# Redesigning a minibinder for a Vibrionaceae HEPN-domain protein

Target, RiboL-PSP-HEPN domain-containing protein from Vibrionaceae (possibly one domain of it): MKLIHINPNVKYNESFLEDTYRMATYTSLNLGGKTELFILKMHLCIEEMFEKIIKKSFPYPNSILKSELSFSQKHGIIKAILYRDDIALMFRDIDLLNKIRNELAHNLESQKYAQRLAELDTNLEISSGFELTPESLNLLQKRYQCLYGSLLDIYSQI

Starting minibinder, 81 residues: MSQEELYNSPEYKKALSGIAEMSKALIEALEKGEISEDEVKQILKGYIALLRQAGFDDEQIKEFLLEKGNFTEEQYEKLTS

## The site and the starting interface

The structures and the binding effects described here were all computed; none was measured.

The starting binder lay across two helical stretches of the target. One carried Phe16, Leu17, Asp19, Thr20, Met23 and Ala24; the other carried Lys142, Gln145, Cys146, Leu152 and Asp153. The target's N-terminal strand region and the loop residues Asn7, Tyr12 and Asn13 completed the site.

Binder helix 2 supplied Tyr12, Ala15, Leu16, Ile19 and Met22, mostly against target Phe16 and Thr20. Binder helix 3 supplied Ile43, Leu50, Gln53 and Ala54. Near the binder's ends, Tyr7, Phe56 and Asp57 touched the target's first residues.

Each step below was built on the incumbent, the best design up to that point.

## p.Gly18Gln and p.Ala54Met

Checked in silico, p.Gly18Gln with p.Ala54Met looked like a binder downgrade, and the incumbent stayed. On binder helix 2, Gly18 had made no steady contact; Gln18 reached target Thr20. On helix 3, Met54 still packed against target Phe16, as Ala54 had. Meanwhile binder Leu16 and Ile19 lost their packing on Phe16. The bulkier Met54 may have crowded that ring, though the pair was not separated.

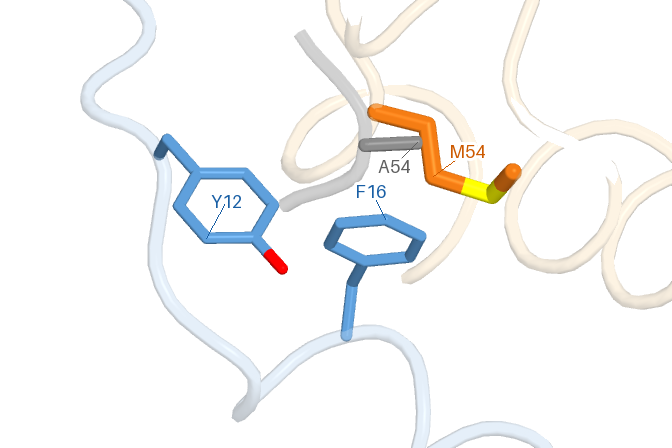
Close-up of p.Ala54Met, with the old side chain in gray, the new one in orange and target residues Tyr12 and Phe16 in blue. Dashes in these pictures mark polar contacts in a single prediction; the text goes by what most predictions agree on, which may be fewer bonds.

## p.Glu34Lys and p.Asp57Val

The variant with p.Glu34Lys and p.Asp57Val was predicted to bind the target far less tightly than the incumbent, which was kept. Both mutations sat in binder loops. Glu34 had only grazed target Leu139, whereas Asp57 had hydrogen-bonded to target Asn7. Valine cannot make that side-chain hydrogen bond, a plausible part of the loss. The model gave no reliable placement for the variant, so its new contacts cannot be read.

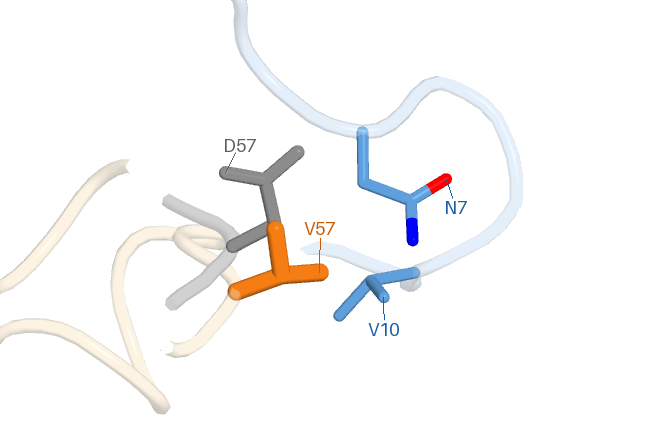
Close-up of p.Asp57Val, with target residues Asn7 and Val10.

## p.Leu50Asn and p.Asp57Leu

The p.Leu50Asn and p.Asp57Leu substitutions together were predicted to reduce affinity for the target by a large margin, so neither was carried forward. Leu50, on binder helix 3, had packed among target Asp19, Thr20, Met23 and Leu152. Asparagine is polar and probably suits the greasy part of that pocket, Met23 and Leu152, poorly. Asp57 again lost its hydrogen-bonding side chain, and again the modelled pose was too uncertain to interpret.

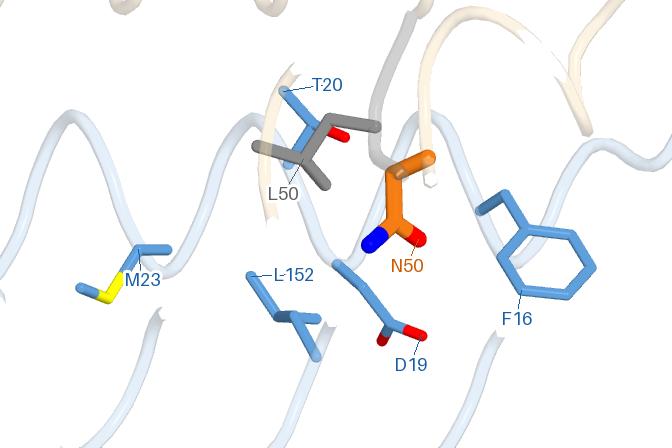
Close-up of p.Leu50Asn, with target residues Phe16, Asp19, Thr20, Met23 and Leu152.

## p.Tyr7Lys, p.Leu16Trp and p.Lys45Asn

The trio p.Tyr7Lys, p.Leu16Trp and p.Lys45Asn is worth a look, because it was predicted to impair binding severely; the incumbent stood. On binder helix 1, Lys7 left target Ile4 and Ile6 for target Tyr12. On helix 2, Trp16 kept Leu16's contact with target Phe16, and on helix 3, Asn45 kept Lys45's contact with target Asp153. Elsewhere, binder Gln53 lost its backbone hydrogen bond with target Asn13. Replacing Lys45 also removed a positive charge beside an acidic residue, which may have contributed.

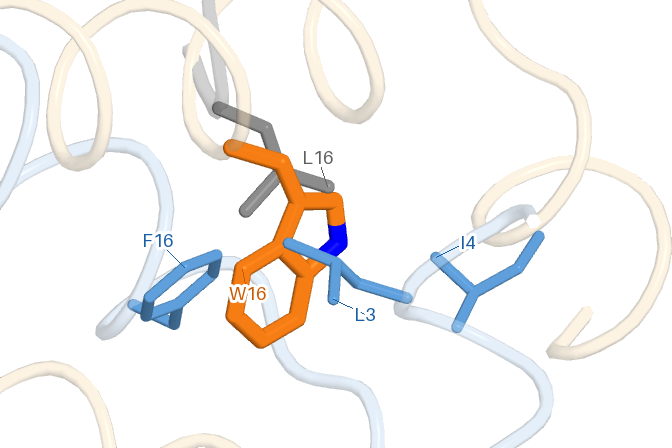
Close-up of p.Leu16Trp, with target residues Leu3, Ile4 and Phe16.

## p.Tyr7Ile, p.Ile35Gln and p.Phe56Ile

Checked in silico, p.Tyr7Ile, p.Ile35Gln and p.Phe56Ile together looked like a severe binder downgrade, and the incumbent was retained. Ile7 kept target Ile6 but lost Ile4. In the binder's loops, Gln35 still touched target Lys142, and Ile56 still touched target Ile4. Binder Phe64 also let go of target Met1. Two aromatic side chains had become smaller, which may have thinned the packing at this edge, but the surviving contacts do not account for so large a drop.

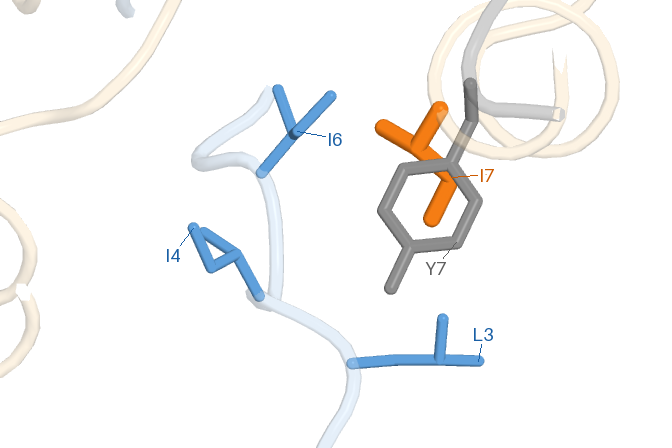
Close-up of p.Tyr7Ile, with target residues Leu3, Ile4 and Ile6.

## p.Ala15Glu and p.Ala54Leu

The variant carrying p.Ala15Glu and p.Ala54Leu was predicted to bind far less tightly than the incumbent, which remained in place. Ala15, on binder helix 2, had nestled against target Phe16 and Thr20; Ala54, on helix 3, had also met Phe16. Glu15 would bring a charge to an aromatic surface, a likely penalty. With no dependable pose for the variant, the share owed to Leu54 stays unknown.

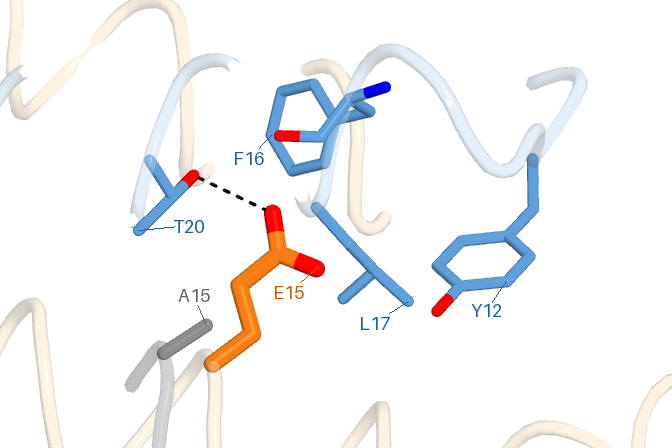
Close-up of p.Ala15Glu, with target residues Tyr12, Phe16, Leu17 and Thr20.

## p.Glu34Ala, p.Phe56Tyr and p.Glu67Tyr

The p.Glu34Ala, p.Phe56Tyr and p.Glu67Tyr substitutions were together predicted to reduce affinity greatly, and the incumbent held. In the starting interface, loop residue Glu34 only grazed target Leu139, Phe56 packed on target Ile4, and helix 4 residue Glu67 had no steady contact. Tyr56 adds a polar hydroxyl to a side chain that had faced an apolar partner, perhaps unfavorably. No trustworthy pose emerged, and the old contacts alone do not explain the size of the loss.

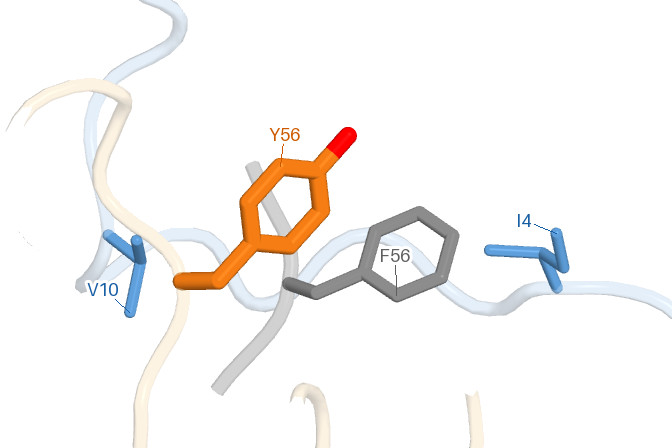
Close-up of p.Phe56Tyr, laid onto the earlier design's pose, with target residues Ile4 and Val10.

## p.Tyr7Arg, p.Ser17Glu and p.Gln42Met

The combination of p.Tyr7Arg, p.Ser17Glu and p.Gln42Met is worth a look, because it was predicted to improve binding. All three mutations were carried forward in a new incumbent. Arg7 gave up Tyr7's contacts with target Ile4 and Ile6, and Glu17, like Ser17, touched nothing steadily. On binder helix 3, Met42 kept the contact with target Cys146, where its apolar side chain may be the better match. Binder Leu50 also gained target Phe16, while Phe56 and Asp57 lost packing at the N-terminal edge. The three effects were not isolated.

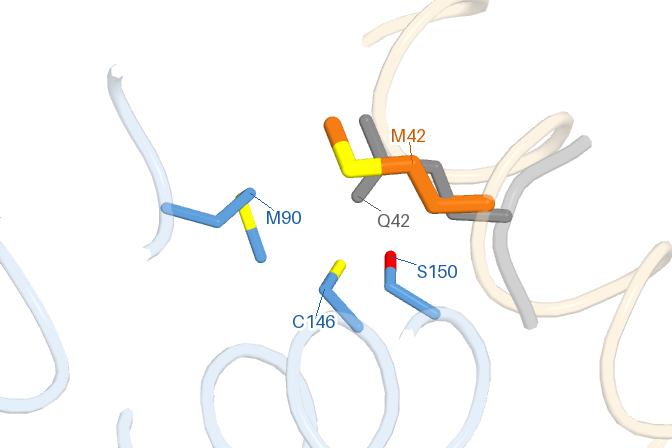
Close-up of p.Gln42Met, with target residues Met90, Cys146 and Ser150.

## p.Gly18Ile

Checked in silico, p.Gly18Ile looked like a binder upgrade, and it joined the incumbent. This was a single mutation, so the predicted gain belongs to it. Gly18, on binder helix 2, had no side chain to offer; Ile18 packed on target Thr20 and Tyr21. The added apolar surface probably accounts for the benefit.

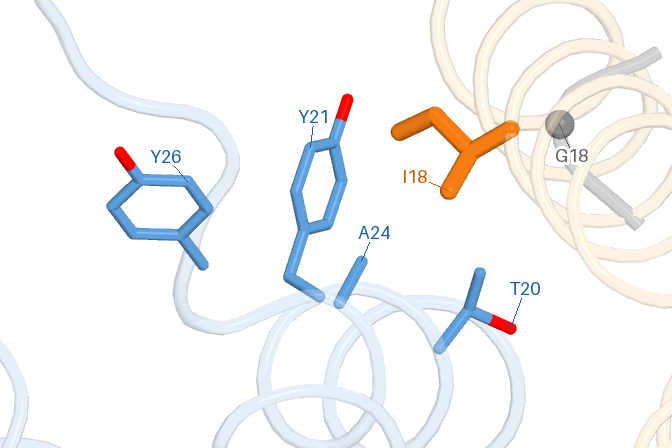
Close-up of p.Gly18Ile, with target residues Thr20, Tyr21, Ala24 and Tyr26.

## p.Ala15Ile and p.Phe64His

The variant with p.Ala15Ile and p.Phe64His was predicted to bind the target far less tightly than the incumbent, so both were dropped. Ile15 kept target Phe16 and Thr20 and added Leu17 and Tyr21. Yet neighboring binder Leu16 lost Phe16, so the larger side chain may have disturbed the helix's fit. Residue 64, on binder helix 4, had no steady target contact before or after. More contacts at one position did not mean a better prediction overall.

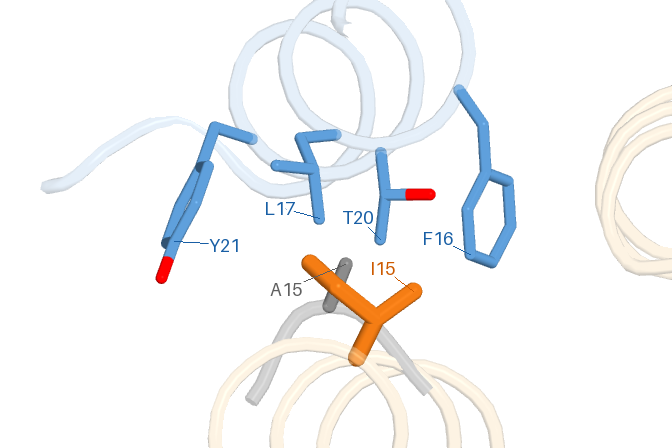
Close-up of p.Ala15Ile, with target residues Phe16, Leu17, Thr20 and Tyr21.

## p.Leu16Met, p.Ile35Trp and p.Gln53Met

The p.Leu16Met, p.Ile35Trp and p.Gln53Met substitutions were together predicted to reduce affinity, and the incumbent stayed. Met16 still packed on target Phe16, and Trp35 on target Lys142. On binder helix 3, Met53 gained target Leu152 and Ser156 but lost Gln53's hydrogen bonds with Asn13 and Asp19. Binder Glu39 gained a salt bridge with target Lys142. The lost hydrogen bonds may have outweighed the gains, but the mutations cannot be ranked.

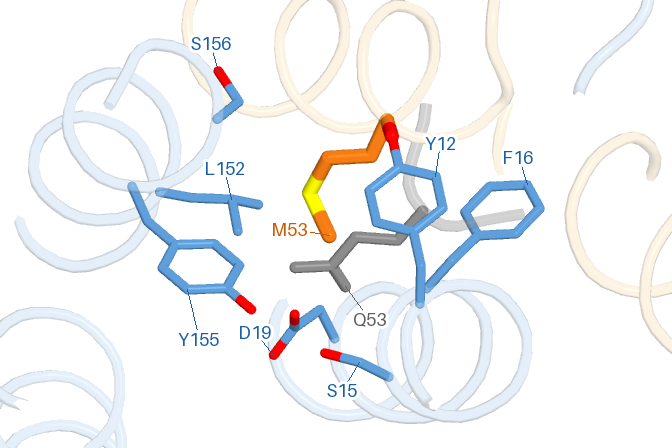
Close-up of p.Gln53Met, with target residues Tyr12, Ser15, Phe16, Asp19, Leu152, Tyr155 and Ser156.

## p.Gln53Leu

The single mutation p.Gln53Leu is worth a look, because it was predicted not to move binding appreciably; the incumbent kept Gln53. Leu53 lost the side-chain hydrogen bond to target Asp19 but kept the backbone one with target Asn13. It also packed on target Leu152, Tyr155 and Ser156. New apolar packing probably offset the lost polar contact.

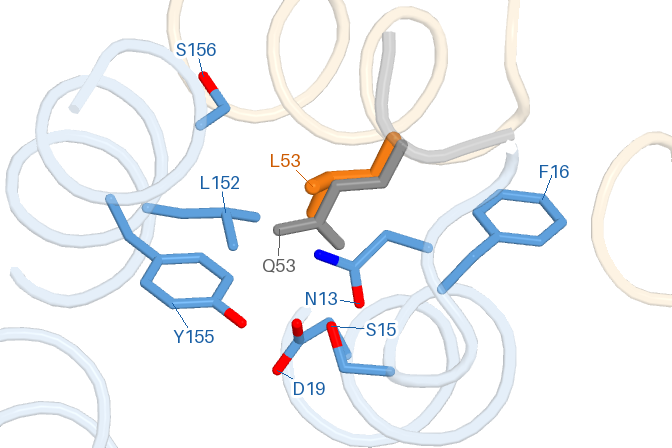
Close-up of p.Gln53Leu, with target residues Asn13, Ser15, Phe16, Asp19, Leu152, Tyr155 and Ser156.

## p.Gly55Ala and p.Glu67Lys

Checked in silico, p.Gly55Ala with p.Glu67Lys looked like a binder upgrade, and both entered the incumbent. Loop residue Gly55 had only brushed target Val10, Lys11 and Tyr12; Ala55 made no steady contact, nor did residue 67 in either form. The modelled pose shifted, however. Binder Tyr12 gained a hydrogen bond to the backbone of target Asn13 and packing on target Leu17. These contacts may help, but they do not show which mutation mattered.

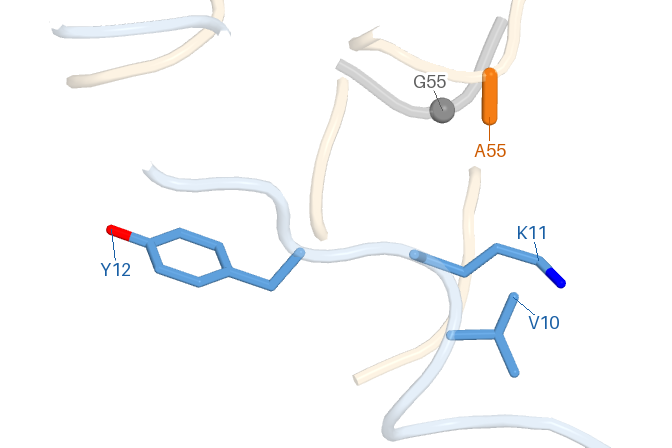
Close-up of p.Gly55Ala, with target residues Val10, Lys11 and Tyr12.

## p.Ile19Ala and p.Gln53Met

The variant with p.Ile19Ala and p.Gln53Met was predicted to bind far less tightly than the incumbent, which was left unchanged. On binder helix 2, Ile19 had packed on target Phe16 and Thr20; Ala19 only brushed Thr20. Met53 kept Ser15 and Phe16 but lost Gln53's hydrogen bonds, and binder Tyr12 lost its own to target Asn13. The smaller Ala19 probably left apolar surface uncovered, though the pair was tested only together.

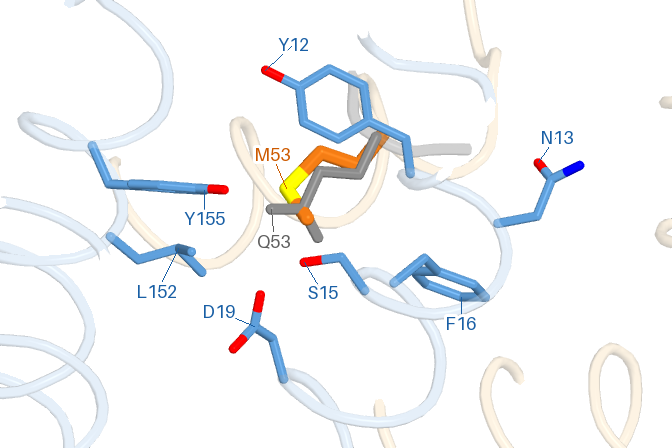
Close-up of p.Gln53Met, with target residues Tyr12, Asn13, Ser15, Phe16, Asp19, Leu152 and Tyr155.

## p.Ile18Leu, p.Ile43Met and p.Leu50Met

The p.Ile18Leu, p.Ile43Met and p.Leu50Met substitutions were together predicted to reduce affinity sharply, and none was kept. Leu18 still met target Thr20 and Tyr21. Met43 kept target Gln145 and Cys146 and added Met23, while Met50 kept its pocket and added Phe16 and Met23. The contacts therefore do not explain the result.

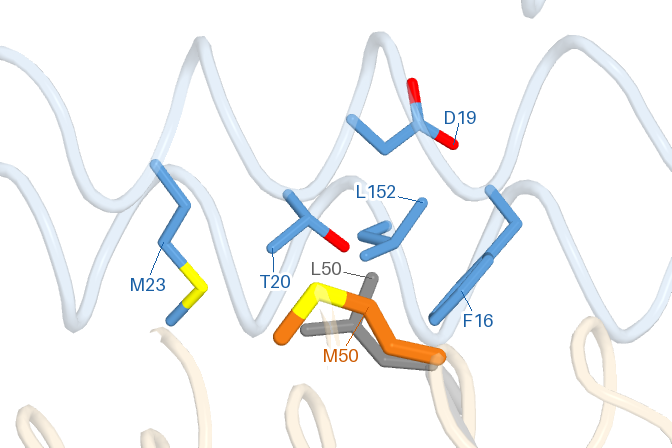
Close-up of p.Leu50Met, with target residues Phe16, Asp19, Thr20, Met23 and Leu152.

## p.Ala15Ser, p.Gly46Pro and p.Gln53Gly

The trio p.Ala15Ser, p.Gly46Pro and p.Gln53Gly is worth a look, because it was predicted to impair binding severely; the incumbent remained. Ala15 had packed on target Phe16 and Thr20, Gly46 had barely met the second helical stretch, and Gln53 had hydrogen-bonded to target Asn13, Phe16 and Asp19. Proline within binder helix 3 probably disrupted the helix. The pose was too uncertain to apportion the damage.

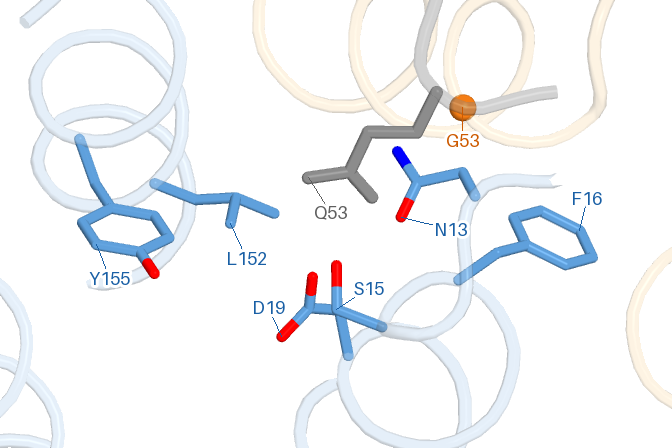
Close-up of p.Gln53Gly, with target residues Asn13, Ser15, Phe16, Asp19, Leu152 and Tyr155.

## The final design

The best design carried p.Tyr7Arg, p.Ser17Glu, p.Gly18Ile, p.Gln42Met, p.Gly55Ala and p.Glu67Lys. It was predicted to bind far better than the start, with a confidently modelled interface.

Final minibinder: MSQEELRNSPEYKKALEIIAEMSKALIEALEKGEISEDEVKMILKGYIALLRQAAFDDEQIKEFLLKKGNFTEEQYEKLTS

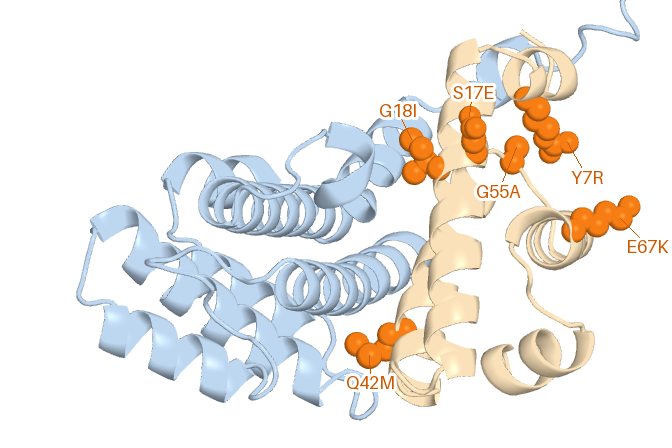
The whole final complex, with the target in pale blue, the binder in pale orange and the side chains that differ from the start as orange spheres.

## What this target wants from a binder

The predictions favor an apolar face on binder helix 2, laid against target Phe16, Thr20 and Tyr21. Ile18 is the clearest lesson, because it was tested alone. Ile19 and Leu16 belong to the same face, and their replacements appeared only in losing combinations. Ala15 is best left alone: Glu, Ile and Ser all came with large predicted losses, though always beside other mutations.

On binder helix 3, the predictions favor apolar residues at 42, 43 and 50, facing target Cys146 and the Thr20–Leu152 pocket. Support for Met42 comes from a winning combination, not an isolated test. Small Ala54 is the cautious choice beside Phe16. Position 53 is more flexible: Gln and Leu were predicted to be about equal, so its side-chain hydrogen bond is not clearly essential.

Charge has a place at the rim, where the final model paired binder Lys45 with target Asp86 and binder Glu39 with target Arg143. Avoid burying charge against Phe16, placing polar Asn in the Leu50 pocket or putting proline within helix 3; each was seen only in a losing combination. Positions 7, 56 and 57 are harder to judge, since their early contacts with the target's first residues were absent from the final, better-predicted design.